How do you grip a protein surface that mixes grease with positive charge? On the chemotaxis protein CheY from Novipirellula, the hydrophobic V39, F42, P129 and P132 share a site with lysines and arginines, so a binder has to cover the first group while accommodating the second. Every structure and outcome here is a computer's prediction, and none has been measured in a lab.

The target: MTHPAPYTVGRDPASSRGVPASSRGVIVIADDDPALRNVLRFTMQRIGFAVEGFGDGQPTLERLRRGGVDLLITDHQMPRCSGVELLQRMVADESIDNVPTILCTAKGLELDTRNLASKFDLLSIVLKPFSPRKLGEFVSRSLASVTPSC

The starting minibinder: SEEEEAAADNPLFRPFLRQDPAALVRAIRAMSREDAKRYIEKMFELIEDLLEILEEMAAAGEVTEEERRYIRRVLLEHRRAIEELAREYFQ

Here is the predicted structure of the unmutated complex.
């Protein structure tokens, strides 16, 4: 049995208002750390985004090929497929539309971060450690044109 | 205990639950002074946010009360260690 306990909620938090909170747009999170991935998922969901999380670059690419993704948040330090490798595969894949991307990374050389931003036209590079709440605020501002629909 | 082991396996907070505060302090002391100061500030922001997120997750039923209490204790232990370190770096 899982730890967290089975989630038992008598009511869907958004059901009483008619517009699901998840309709603000779709965020894909790629991070091999399940704890950070789930904190980010919760953070983005509570401000109204639909969130899909993946621990590896290949399933992330497969999801991106299906379209309908408004933002990718990817960690760089993934052991099987780094965030940079994921970005390279995205750019090389003609079936993937340009998806705004935030790259999360541990502190590295400043030259390396400027090179990455220029090469991949990233929306932002976020250095660890970072505040999930402040990242959610940035995402909210960056995707402000996405409105809930009825 | 079994309750603490279950909370330590909670995937939402595992990095803090699996790392004692002394290990974090040693990692910070290995940095340059400028990098350590920036890292300490960012760690305060992160810990404060995680404390708030934990309460919100508990209210949403995503963690049990036992998990909430344990995770909160661990986060506060890390905050205290960083506060002590900050007094050294930001005098």
């Amino acid at each position: 049995m899982t730890h967290p306990a089975p989630y038992t909620v008598g009511r869907d938090p958004a059901s009483s208002r008619g517009v699901p909170a998840s309709s603000r747009g779709v965020i894909v999170i790629a991070d091999d750390d399940p704890a950070l991935r789930n904190v980010l998922r919760f953070t983005m969901q509570r401000i109204g985004f639909a969130v899909e999380g993946f621990g590896d670059g290949q399933p992330t690419l497969e999801r991106l090929r299906r379209g309908g993704v408004d933002l990718l948040i990817t960690d760089h330090q993934m052991p099987r497929c780094s965030g940079v490798e994921l970005l390279q595969r995205m750019v090389a894949d003609e079936s993937i539309d340009n998806v705004p991307t935030i790259l999360c990374t541990a502190k590295g050389l400043e030259l390396d971060t400027r090179n990455l931003a220029s090469k991949f036209d990233l929306l932002s590079i976020v250095l660890k450690p970072f505040s999930p709440r402040k990242l959610g605020e940035f995402v909210s501002r960056s995707l402000a044109s996405v409105t809930p629909s009825c | 205990s079994e309750e603490e082991e279950a909370a330590a396996d909670n995937p939402l907070f595992r990095p803090f639950l699996r790392q004692d505060p002394a290990a974090l302090v040693r990692a910070i002391r290995a940095m340059s002074r400028e990098d350590a100061k920036r890292y300490i500030e960012k760690m305060f922001e992160l810990i404060e946010d995680l404390l708030e997120i934990l309460e919100e997750m508990a209210a949403a039923g995503e963690v049990t009360e036992e998990e909430r209490r344990y995770i909160r204790r661990v986060l506060l232990e890390h905050r205290r260690a960083i506060e002590e370190l900050a007094r050294e770096y930001f005098q």

The binder meets CheY mainly through its fourth helix (helix 4) and the loop after it. Each candidate edits the baseline, the best binder so far.

What would you expect from F13V, D35R and E56M? F13, in helix 2, grazes CheY's A35. In helix 4, D35 forms a salt bridge with CheY's K107, while E56 lies against its F42 and pairs with its R46.

Expect roughly unchanged binding, so the baseline stays. The binder shifts, V13 and R35 find no lasting partners, and M56 rests on CheY's F42 and R46 without a charge pair. Those salt bridges may be dispensable here, or the shift may compensate.

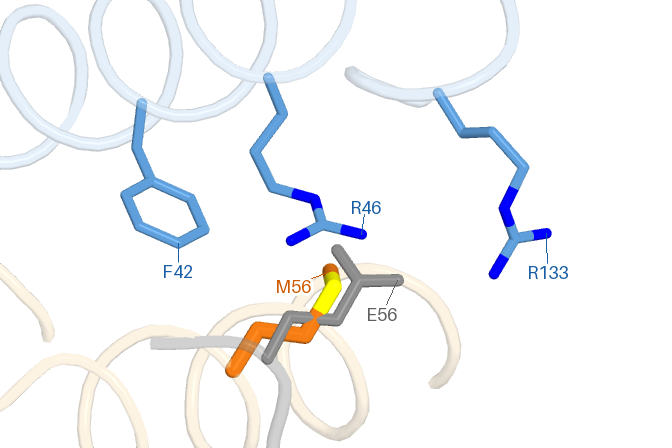
E56M beside CheY's F42, R46 and R133, with the old side chain gray, the new one orange and target residues blue. Only one of the repeated predictions is pictured each time, with dashes for its possible hydrogen bonds; some don't hold up in repeat predictions, and the text doesn't count them.

Would L12M and L50F help the binder engage? L12, in helix 2, has no regular partner, and L50, in helix 4, sits on CheY's V39.

No, they should hinder it. The binder moves: M12 takes over CheY's V39, F50 goes to its P132, and the binder's M43 leaves its P129. The aromatic ring may be too bulky for the original fit.

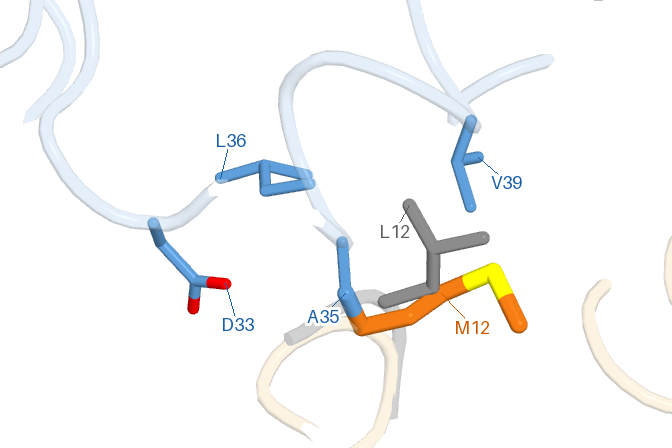
L12M near CheY's A35, L36 and V39, with the old binder laid onto the new pose.

Keep, cut or indifferent: P15L, E56S and F90L? Neither P15 in helix 2 nor F90 near the chain's end holds the target, while E56 engages CheY's F42 and R46.

Keep; predicted binding improves, making this the baseline. S56 still touches CheY's F42, and the binder's E52 switches its salt bridge from the target's R133 to R46. L15 and L90 show no settled contacts in this model. Serine may make room for E52, though the credit belongs to the trio.

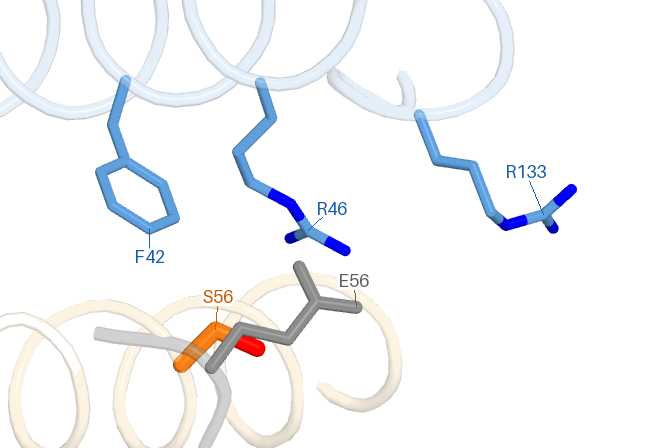
E56S with CheY's F42, R46 and R133.

What happens with L17I, Y39F and L46I? The loop residue L17 has no steady partner. In helix 4, Y39 rests on CheY's P129 and L46 on its P132.

Expect weaker binding, likely. I17 stays unengaged and F39 keeps its contact, but I46 moves to CheY's P129, F130 and S131. The shifted binder gains a backbone hydrogen bond from K42 to the target's P129, yet loses D35's salt bridge and L50's packing. Isoleucine branches close to the backbone, which may seat the helix differently.

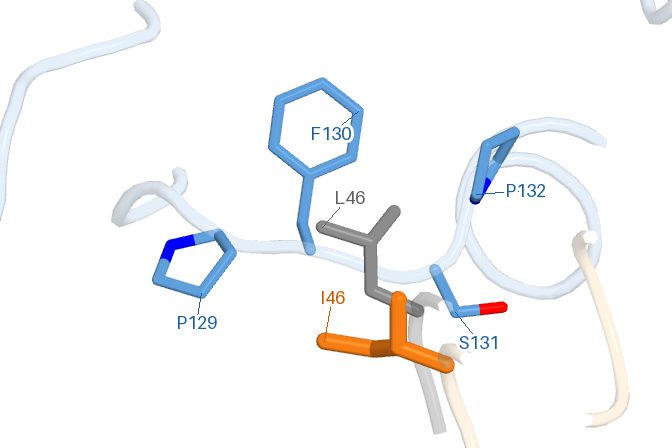
L46I with CheY's P129, F130, S131 and P132.

Would you expect E4D, L46V and E62I to help? E4, in helix 1, has no stable contact, and L46 covers CheY's P132. E62, in the loop after helix 4, pairs with the target's R41 and leans on its F42.

No, they should hinder engagement badly. D4 stays idle, V46 slides just as isoleucine did, and D35 again loses its salt bridge. I62 keeps CheY's F42 but cannot pair with arginine. Early branching and a missing charge may both hurt.

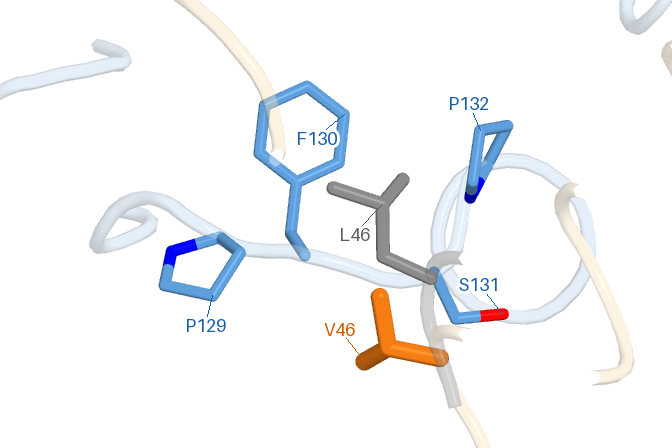
L46V with CheY's P129, F130, S131 and P132.

What's your call on F13A, M57I and E62D? F13 now has no steady contact, M57 in helix 4 lies on CheY's F42, and E62 reaches both F42 and R41 on the target.

Cut; predicted binding is far worse. A13 adds no contact and I57 stays on CheY's F42, but D62 only brushes that ring and makes no salt bridge. Aspartate has the same charge as glutamate but is a carbon shorter, so reach probably matters.

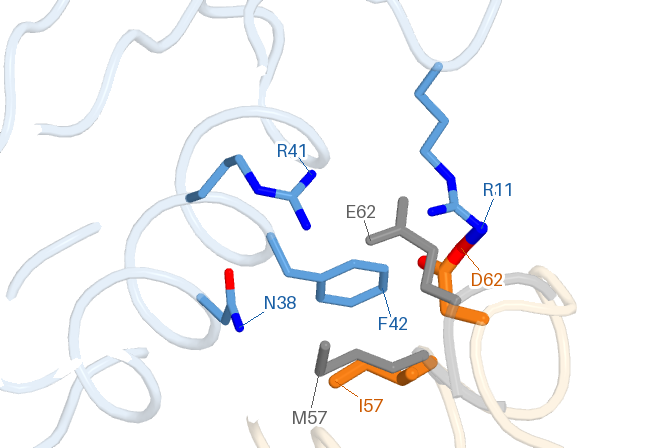
E62D and M57I with CheY's N38, R41 and F42.

What would you expect from K42A and M43Y, both in helix 4? K42 skims CheY's P129, and M43 packs against it.

Expect stronger binding, probably, and this becomes the baseline. A42 and Y43 both settle on the proline, and the binder's R38 no longer crowds the target's like-charged K107. Aromatic rings often sit well on proline, and dropping a lysine may suit this positive surface; either could explain the gain.

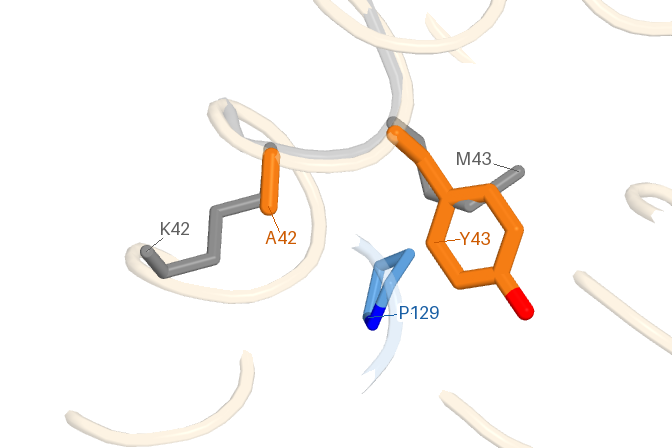
M43Y and K42A with CheY's P129.

Would D49N, L50E and E62N help? D49, in helix 4, hydrogen-bonds to CheY's S131, touches its P132 and pairs with its R133. L50 covers the target's V39, and E62 holds its R41 and F42.

No, predicted engagement is far worse. No reliable arrangement emerges, so new contacts can't be read. Neutralizing the arginines' partners and placing a charge against a hydrophobic valine are all plausible costs.

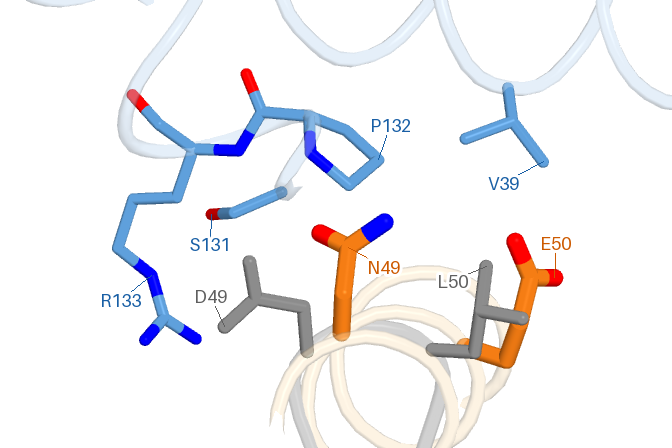
D49N and L50E near CheY's V39, S131, P132 and R133, with the variant laid onto the earlier pose.

Keep, cut or indifferent on F16L and I53M? The loop residue F16 has no regular partner, and I53, in helix 4, rests on CheY's P132.

Cut; modelled binding worsens. L16 stays unengaged, while M53 turns to CheY's F42. The binder's S56 loses that ring, and E62 loses its salt bridge. The longer methionine may be disturbing its neighbours.

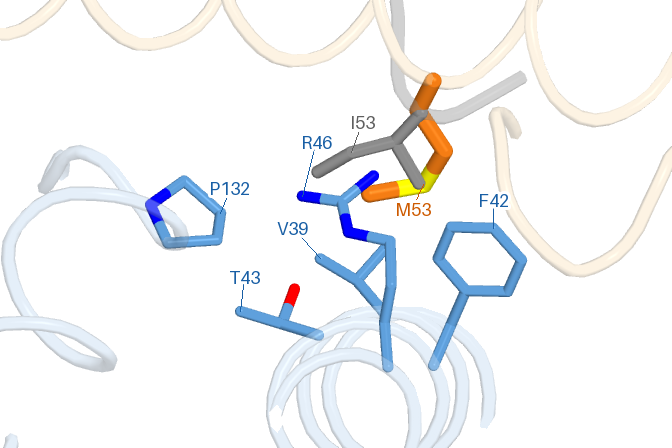
I53M with CheY's V39, F42, R46 and P132.

How would A42I and L50I fare? A42 sits on CheY's P129, and L50 on its V39.

Expect much weaker binding. I42 keeps the proline, but I50 only grazes CheY's V39 and P132. The binder's E52 loses its salt bridge, although its R18 gains one with the target's D33. Extra bulk at 42 or a changed shape at 50 may loosen the helix's fit.

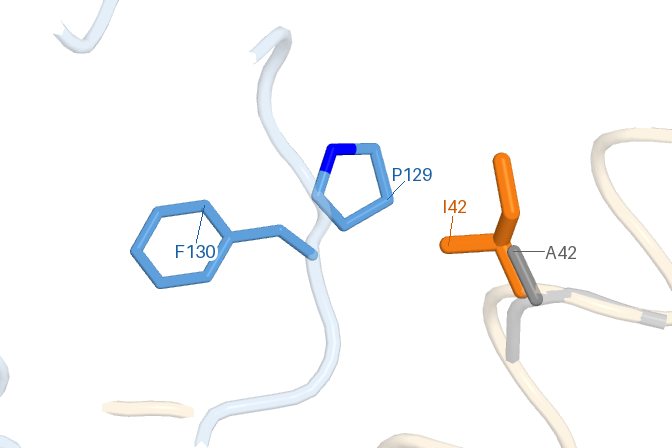
A42I with CheY's P129 and F130, the old binder laid onto the new pose.

Do R38Q and L50V help? R38, in helix 4, lightly touches CheY's L127 and K128, while L50 covers its V39.

No, they should hinder engagement severely. Neither new residue keeps a steady contact, and the binder's L15 and E45 lose packing on CheY's A35 and S131, respectively. Valine is probably too short, adding to the signs that position 50 suits leucine's shape.

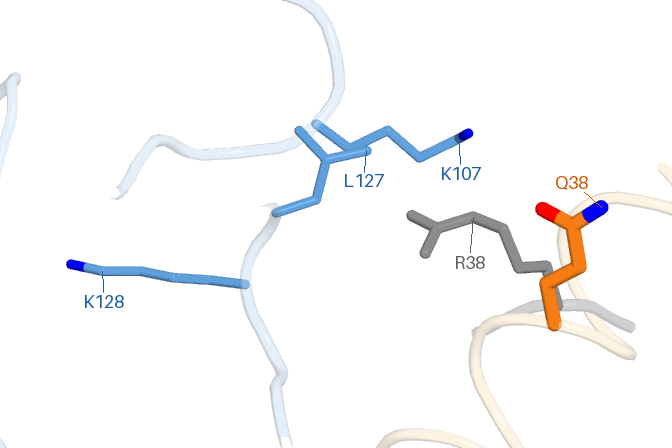
R38Q with CheY's K107, L127 and K128.

What's the call on Y43Q and E62D? Y43 lies on CheY's P129, and E62 spans its R41 and F42.

Cut; predicted binding drops sharply. Q43 still meets the proline, but D62 holds nothing. The binder's I53 and S56 lose packing, while its L12 and R38 gain some. Aspartate again looks too short, and losing the ring may add to the cost.

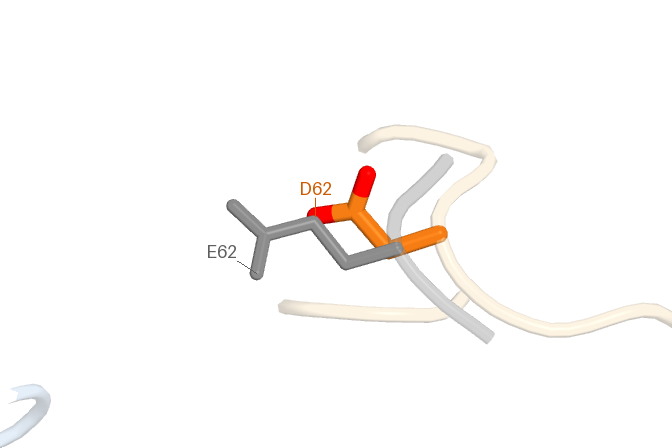
E62D, with the old binder laid onto the new pose and no target residue near enough to draw.

What would you expect from L15I, F16L and M57F? In this baseline L15 touches CheY's D33 and A35, F16 has no steady partner, and M57 rests on the target's F42.

Expect weaker binding, likely. I15 moves to CheY's A35 and L36, L16 stays idle, and F57 remains on its F42. The binder's I53 swaps the target's P132 for F42, and S56 loses its hydrogen bond to CheY's R46. These scattered changes reveal no single cause.

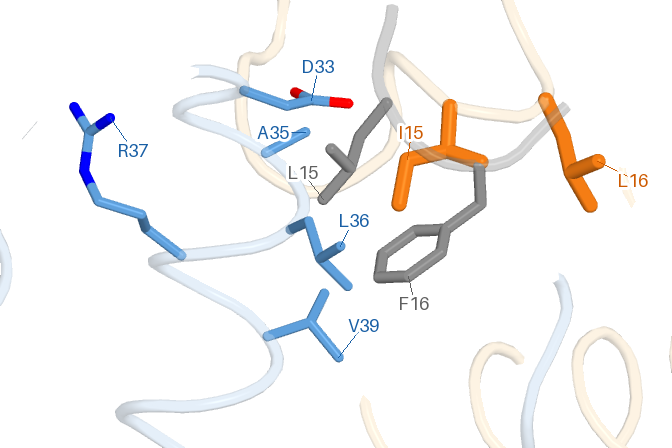
L15I and F16L with CheY's D33, A35 and L36.

Would D35A and E62T help? D35 pairs with CheY's K107, and E62 holds its R41 and F42.

No, predicted engagement is much poorer. A35 on the binder just brushes the lysine, and T62 has no lasting contact. Since an earlier candidate gave up D35 without a net loss, position 62 is the likelier cause.

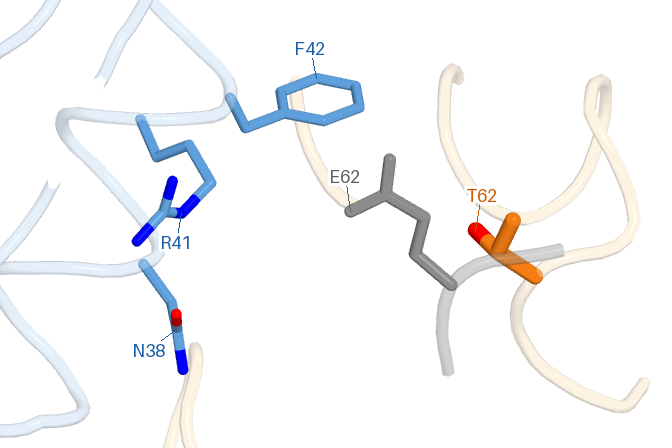
E62T with CheY's N38, R41 and F42.

Keep, cut or indifferent on D49N and S56T? D49 engages CheY's S131, P132 and R133, while S56 touches its F42 and hydrogen-bonds to its R46.

Cut; predicted binding is far worse, with no trustworthy placement of the binder. D49N was also present when this happened before. Asparagine keeps aspartate's size but drops its charge, which suggests the salt bridge matters, though threonine may contribute.

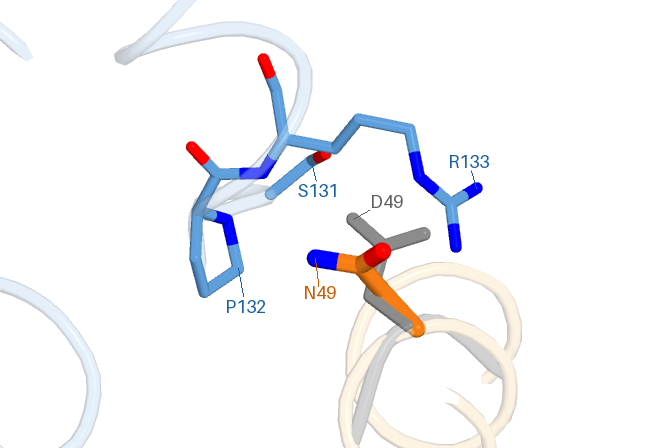
D49N near CheY's S131, P132 and R133, with the variant laid onto the earlier pose.

What would you expect from Y43R and S56E? Y43 covers CheY's P129, and S56 meets its F42 and R46.

Expect weaker binding, probably. R43 stays on the proline. E56 keeps the target's F42 and pairs with its R46, but the binder's E52 loses that arginine and L15 leaves CheY's A35. The salt bridge merely changes hands, and a new positive charge may suit this surface poorly.

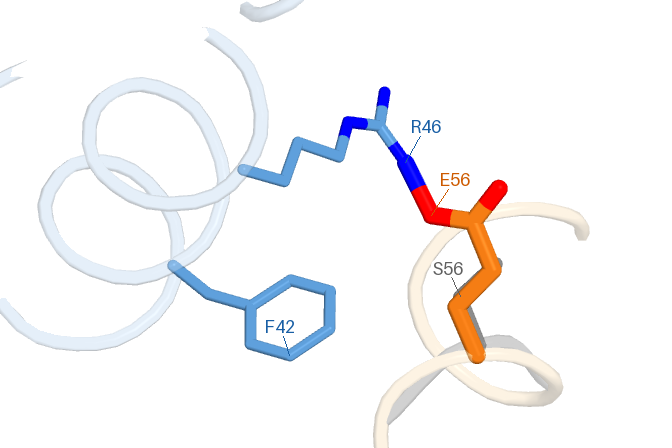
S56E with CheY's F42 and R46.

The best design carries P15L, K42A, M43Y, E56S and F90L. It is predicted to bind far better than the start, with a confidently modelled interface.

Its sequence: SEEEEAAADNPLFRLFLRQDPAALVRAIRAMSREDAKRYIEAYFELIEDLLEILESMAAAGEVTEEERRYIRRVLLEHRRAIEELAREYLQ

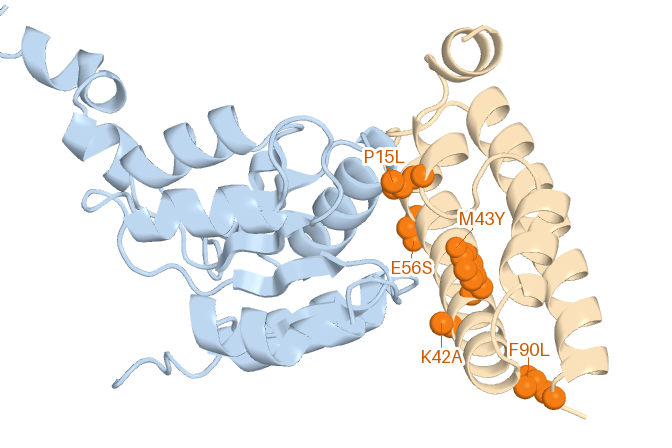
The final complex, with CheY pale blue, the binder pale orange and side chains changed from the start as orange spheres.

So what does CheY want? Edits always came in groups, so single positions are inferences, but the predictions favor a closely fitted hydrophobic stripe. The binder's Y39, small A42 and aromatic Y43 surround the target's P129. L46 and I53 cover its P132, L50 its V39 and M57 its F42, while P11, L12 and L15 meet the patch around CheY's A35.

Around that stripe, the predictions favor acids that reach their partners, above all D49 for CheY's R133 and E62 for its R41. The binder's E45, E52 and D35 pair with the target's K134, R46 and K107, respectively, and a small serine at 56 shares that R46. They argue against neutralizing 49, shortening or neutralizing 62, replacing the tyrosine at 43 with glutamine or arginine, and swapping the leucines at 46 and 50 even for close hydrophobic relatives.